The target is a DinB family protein from Pedobacter frigiditerrae, or possibly one domain of it.

Target sequence: MNPPQTQEYPEWGKTYIKLVEGDVIELLTQQASDFPNFINNLIEKGDYAYAPGKWTIKELIGHIIDTERILVYRLLCIARGEKAALPGFEEDDYVASAHFKDRSLFSFSEEFALMRKSNMYFINSLNEAELSNVGNANGKDMTARSLVFVLAGHILHHVNVIKERYL

Its site is largely helical, with contributions from loops and a strand. A cluster of histidines (H63, H154, H157 and H158) is accompanied by an acidic stretch from E90 to D93, a loop from P52 to W55, and a helical segment from E11 to Y16. The starting design is an 85-residue minibinder that meets this surface mainly with its N-terminus, first helix and third helix.

Starting binder sequence: SDFDNVLERRKDYDFSPRGMRALDRLERVLRGLDAEYVAARARGDRGRIEAIEAQRREYKRAVKRAVFNADERSYRIAERLLAAA

Backbone model:
Amino acid sequence: MNPPQTQEYPEWGKTYIKLVEGDVIELLTQQASDFPNFINNLIEKGDYAYAPGKWTIKELIGHIIDTERILVYRLLCIARGEKAALPGFEEDDYVASAHFKDRSLFSFSEEFALMRKSNMYFINSLNEAELSNVGNANGKDMTARSLVFVLAGHILHHVNVIKERYL
Amino acid sequence: SDFDNVLERRKDYDFSPRGMRALDRLERVLRGLDAEYVAARARGDRGRIEAIEAQRREYKRAVKRAVFNADERSYRIAERLLAAA
């Protein structure tokens, strides 16, 4: 799958898409095992936040799981030709209401592994025409292809944040 | 949060001059709240801690909407909120 061109995604997508190198399908597949293993090695740090007002590691991981659900919903709609504007979401409000502190890191890692494995069946079913479909999410146009890359890059981004700020 | 990274790395984006001013002001307001949070935590002032957490979410939400939607209403809401901060 070729990377999206710059005009295929809004400015906010740049942060994630630029991190994706090589075959995105191979990367997404590998993340189904690599990210759960990374989570499981964060034992004892789940409640840690590196500064006032920053998420704990559990809250950050919960956000990743919420975001996978939302991005795959958007991907489904756009791949199916949905033209209606899809809603945005307020990440801080979701984290504030989600009770992520009450979950274990292991439960998050198992959830992500199952969720990504399921999503790979859908992603692998998409053809070039579906990947080139344009939809609107949170008031911005983007291709289904760009969302596939955002899924992979969002994991890479937050793994980098954990390594650089929390460890 | 994802938006915290946008704020920190805002020069890597193509925000308008108005958007950059809102982001600059947000950063100053959030730094002030961080100082108050540390003090409130040291006192055990749970009510103030909760208020600060809610204020952070409100300021961040308003500015995020303004710079990504880039419409007059969203900017006016954010600018009024930041002026009162």

All structures and binding outcomes described here come from computation rather than measurement. Each round alters the binder and compares the result with the reference, the best design up to that point.

In the first round, E8Q makes predicted binding weaker. E8, in the binder's first helix, forms a salt bridge with the target's R165, whereas glutamine offers that arginine only a hydrogen bond. The two side chains are nearly the same size, so the missing negative charge is the likely cause. The starting design remains the reference.

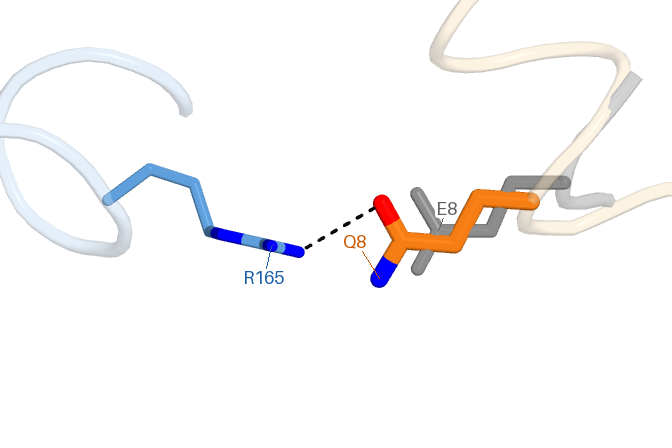
E8Q beside the target's R165, with the old side chain in gray, the new one in orange and target residues in blue. Each close-up shows one of several predicted models, with close polar atoms joined by dashes; the text counts only contacts that most of the models share.

The binder bearing Y59L and F68W, both in the third helix, outperforms the reference in the predictions. Position 59 has no lasting contact with the target as either tyrosine or leucine. F68 rests against the target's W12 and hydrogen-bonds through its backbone to K140, and tryptophan preserves both interactions while also reaching E11. The larger ring plausibly covers more of this surface, but neither change is tested alone, so the gain belongs to the pair. Both are carried forward.

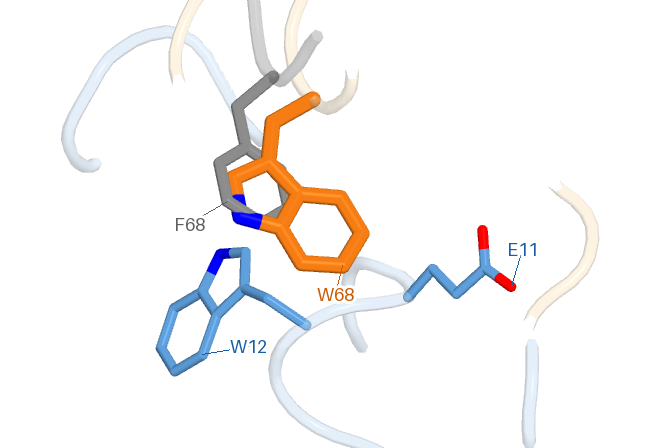
F68W with the target's E11 and W12.

As a variant of this reference, N69E is predicted to be a weaker binder. N69, also in the third helix, does not consistently touch the target, and glutamate only grazes the target's N138. The new charge may be unfavorable where it finds no steady partner, though the contacts do not establish this. The change is dropped.

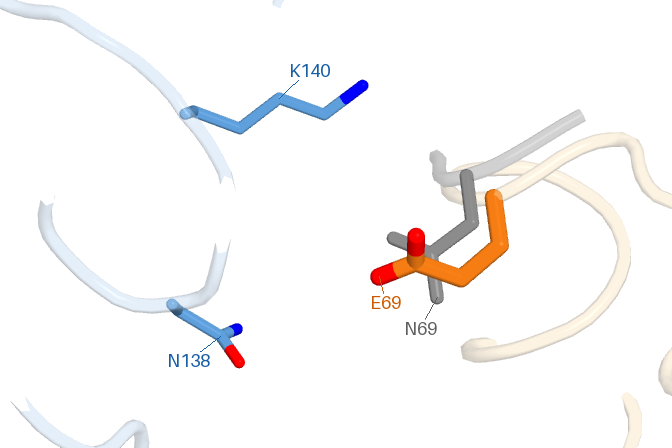
N69E near the target's N138 and K140.

A22L appears to improve predicted binding. The position lies in the binder's second helix, and neither alanine nor leucine engages the target, so the contacts offer no explanation. A larger hydrophobic side chain might tighten the packing between the binder's own helices and steady the surface they present. L22 becomes part of the reference.

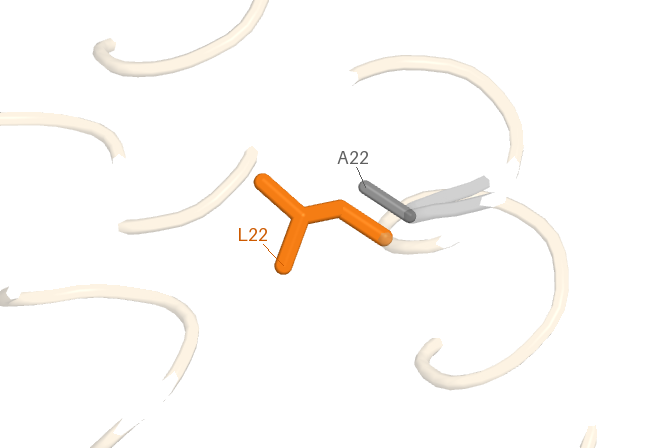
A22L, with no target residue close enough to be drawn.

Q55R makes predicted binding essentially no different. Although it belongs to the third helix, position 55 has no stable contact with the target before or after the change. An added positive charge seems to be of little use without an acidic partner, and the reference keeps glutamine.

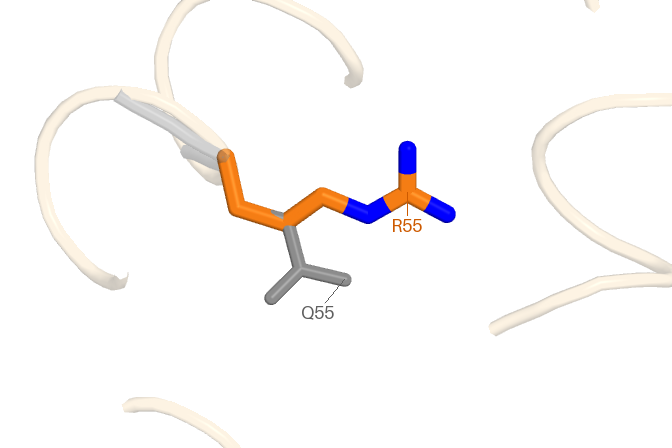
Q55R, with no target residue near enough to show.

The binder bearing R57K and R65K underperforms the reference by a wide computed margin. Both third-helix arginines face the target's acidic stretch: R57 lies against D92 and A96 and forms a salt bridge with D93, while R65 pairs with E90. With the lysines, no reliable bound arrangement emerges. Charge is conserved, which suggests that arginine's reach or its flat, hydrogen-bonding guanidinium group matters at one or both positions. Both arginines are retained.

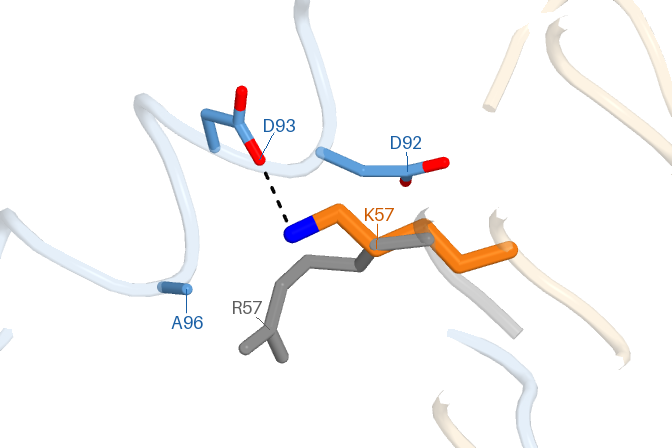
R57K with the target's D92, D93 and A96.

D34E yields a weaker binder than the reference in the model. D34, in the second helix, sits against the target's P52. Glutamate does the same, and the binder's V38 now touches that proline as well. Since no contact is lost, the reason for the decline is unclear, although a longer acidic side chain may fit less comfortably beside this loop. Aspartate stays.

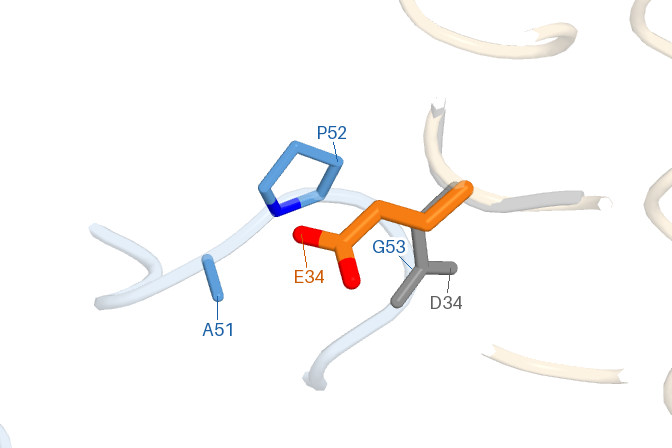
D34E beside the target's A51, P52 and G53.

Together, K60N and W68R appear to impair predicted binding severely. In the reference, K60 forms a salt bridge with the target's D92, and W68 lies against W12 with its backbone bonded to K140. The variant cannot be placed on the target with confidence. Asparagine gives up the positive charge and arginine gives up the aromatic surface, so either could be responsible. Neither is adopted.

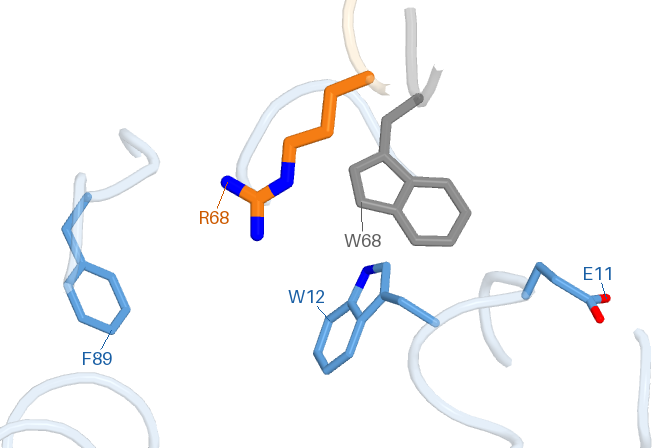
W68R with the target's E11, W12 and F89.

R57F makes predicted binding much weaker. In place of an arginine that contacts the target's D92 and A96 and pairs with D93, the binder presents an uncharged ring to an acidic surface, and the modelled complex becomes too uncertain to interpret. With no accompanying change, this round shows that position 57 is sensitive in its own right, probably because phenylalanine cannot satisfy the nearby carboxylates. R57 is kept.

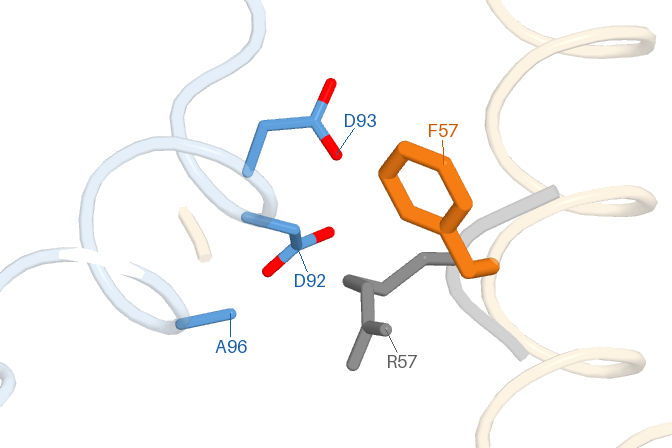
R57F with the target's D92, D93 and A96.

The binder bearing D4L and D14T falls far short of the reference in predicted binding. D4, in the first helix, forms a salt bridge with the target's K54, while leucine only brushes Y16. In the loop after that helix, T14 keeps the backbone hydrogen bond that D14 makes to the target's E11 and adds a further hydrogen bond to it.

The interface also rearranges. The binder's S1 loses its hold on the target's W55 and E91, while the binder's E8 and K64 form new salt bridges with K54 and E91, respectively. Losing the charge at position 4 may unsettle the N-terminus, but the effects of the two changes cannot be separated. Both are discarded.

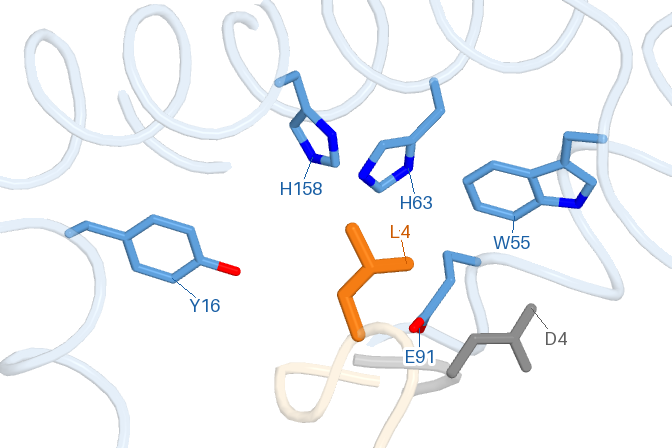
D4L with the target's Y16, W55, H63, E91 and H158, the old binder being overlaid on the new pose.

As a variant of the reference, D4E is predicted to be a far weaker binder. Glutamate maintains the salt bridge with the target's K54 and also lies against that lysine, while the binder's V38 again meets P52. Nothing in these contacts accounts for so large a loss. One inference is that position 4 needs the short reach of aspartate as well as its charge. The reference retains D4.

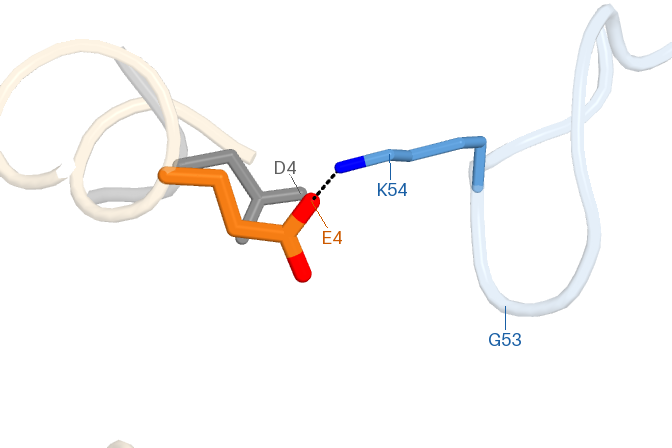
D4E beside the target's G53 and K54.

S1M appears to impair binding greatly in the computed complex. The N-terminal serine nestles against the target's W55 and E91 and hydrogen-bonds to E91, whereas methionine lies against W12 and Y16 instead. The neighboring binder residue, D2, is disturbed as well. It loses its hydrogen bond to H63, exchanges its original bond to Y16 for one involving the backbone, settles against H158 and moves away from the like charge of E91. The larger side chain probably cannot occupy the serine's place and so displaces D2 within its polar network. Serine is kept.

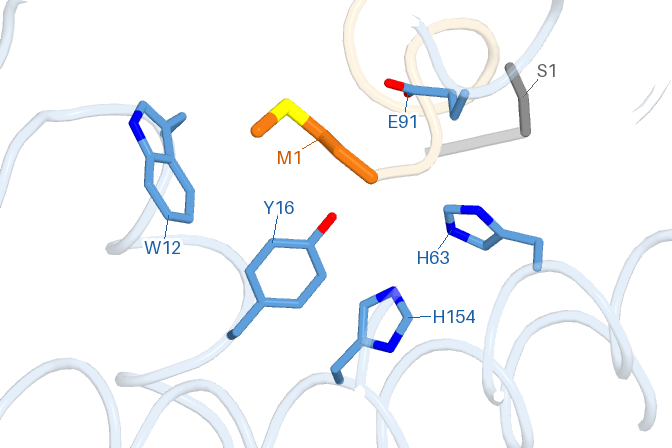
S1M with the target's W12, Y16, H63, E91 and H154, the old binder being overlaid on the new pose.

D14P leaves predicted binding about the same. The backbone hydrogen bond from this loop position to the target's E11 gives way to simple contact between the proline and E11. The binder's Y13 stops touching E11, and its V38 reaches P52. Removing an acidic side chain near a glutamate may offset the lost bond, or the bond may contribute little. With no advantage, the change is not carried forward.

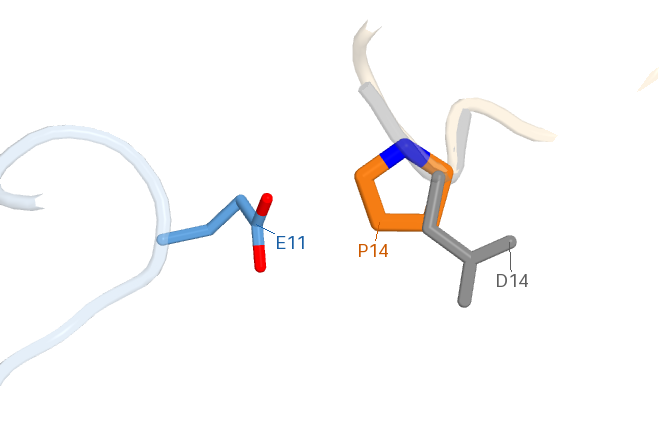
D14P beside the target's E11.

The binder bearing R56N is predicted to underperform the reference by a large margin. R56 extends from the third helix to lie against the target's G53, a contact the shorter asparagine does not sustain. The binder's D34 also parts from P52, although V38 touches it. Arginine forms no salt bridge with the target here, so its value may lie in a long side chain that helps seat the binder against this loop. R56 stays.

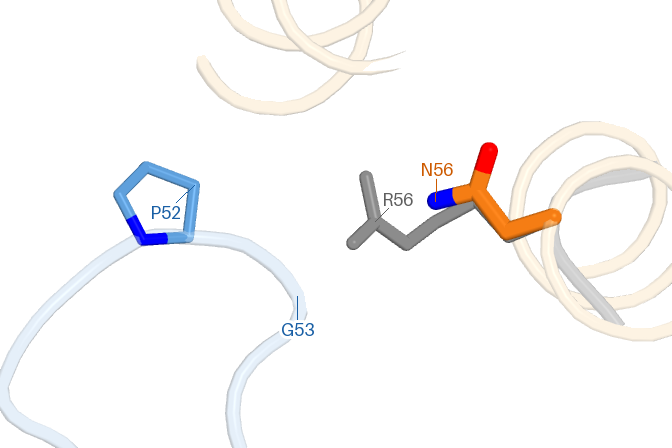
R56N near the target's P52 and G53.

D34P gives a weaker predicted binder than the reference. Proline does not maintain the aspartate's contact with the target's P52, which meets the binder's L33 instead, and the binder's R56 comes away from G53. Proline tends to distort helices and may shift this edge of the interface. Given that glutamate also fares worse, the loop seems to suit the particular fit of D34, which is retained.

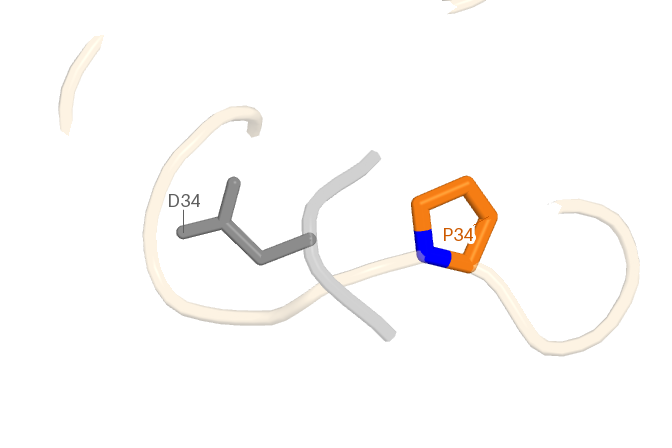
D34P with the old binder overlaid on the new pose and no target residue close enough to be drawn.

E8Q, now tested with L22, L59 and W68 in place, again appears to impair predicted binding. The salt bridge to the target's R165 is once more reduced to a hydrogen bond, and a contact between the binder's V38 and the target's P52 does not make up for it. The same result in two backgrounds supports a role for the charge, and E8 is kept.

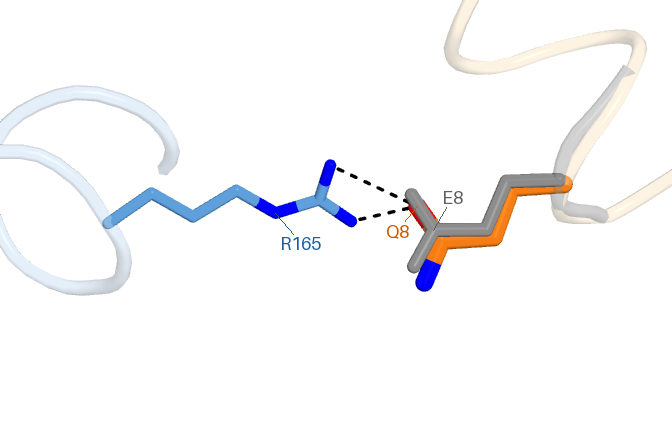
E8Q with the target's R165.

R57I makes predicted binding far weaker. Isoleucine still touches the target's D92, but it loses both the contact with A96 and the salt bridge with D93. As with phenylalanine, a hydrophobic side chain does not stand in for arginine, which suggests that this position needs length and positive charge beyond mere bulk. The reference is unchanged.

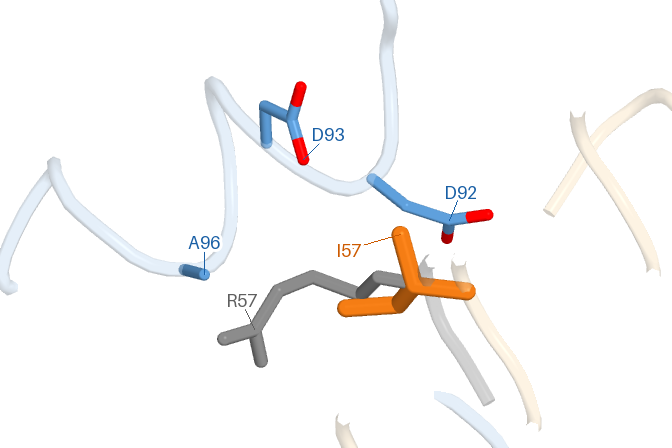
R57I with the target's D92, D93 and A96.

The binder bearing N5F outperforms the reference in the predictions. N5, in the first helix, lies against the target's H157. Phenylalanine keeps that contact and extends to T15, while the binder's W68 touches E11 once more. An aromatic ring can pack against both a histidine ring and a threonine methyl group, so it probably fills this part of the site better than asparagine. The change is carried forward.

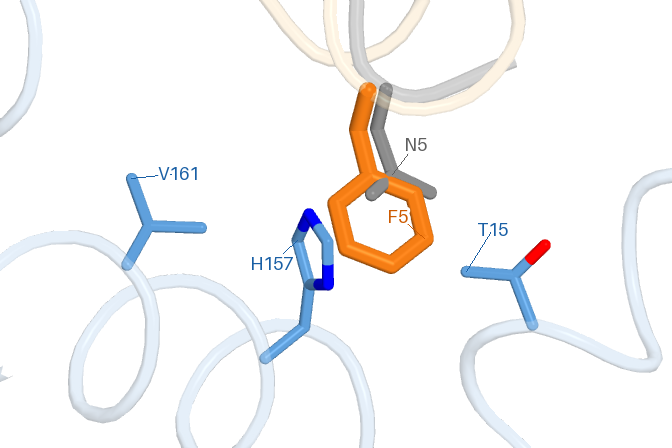
N5F with the target's T15, H157 and V161.

The best design overall therefore combines N5F, A22L, Y59L and F68W. It is predicted to bind far better than the starting design, and its interface is modelled with confidence.

Final binder sequence: SDFDFVLERRKDYDFSPRGMRLLDRLERVLRGLDAEYVAARARGDRGRIEAIEAQRRELKRAVKRAVWNADERSYRIAERLLAAA

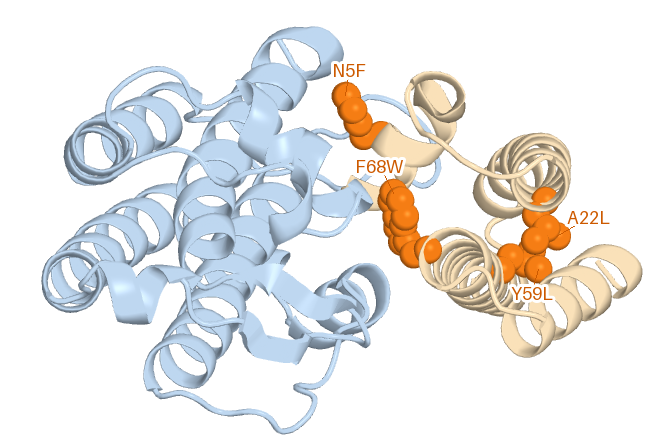
The final complex, with the target in pale blue, the binder in pale orange and the side chains that differ from the start as orange spheres.

For this target, the predictions favor a binder with a compact, polar N-terminus. Serine at position 1 fits against the target's W55 and E91, next to D2, which is never changed itself but hydrogen-bonds to Y16 and the histidine cluster. Aspartate at position 4 and glutamate at position 8 answer the target's K54 and R165. The third helix is best kept basic, with R57 facing the target's acidic stretch alongside K60, R61, K64 and R65, although only R57 among these is tested alone. R56 and D34 are preferred against the loop at P52 and G53.

Aromatic side chains are favored at position 5, against the target's T15 and H157, and probably at position 68, against W12, where the evidence comes only from paired changes. Leucine at position 22 helps without touching the target, and positions 14 and 55 show some tolerance. The predictions argue against a bulky residue at position 1, a neutral one at 8, a short one at 56, a hydrophobic one at 57, proline at 34 and glutamate at 69. Even changes that conserve charge, such as aspartate to glutamate at positions 4 and 34, are disfavored, so the site appears to select for side-chain length and shape as well as charge.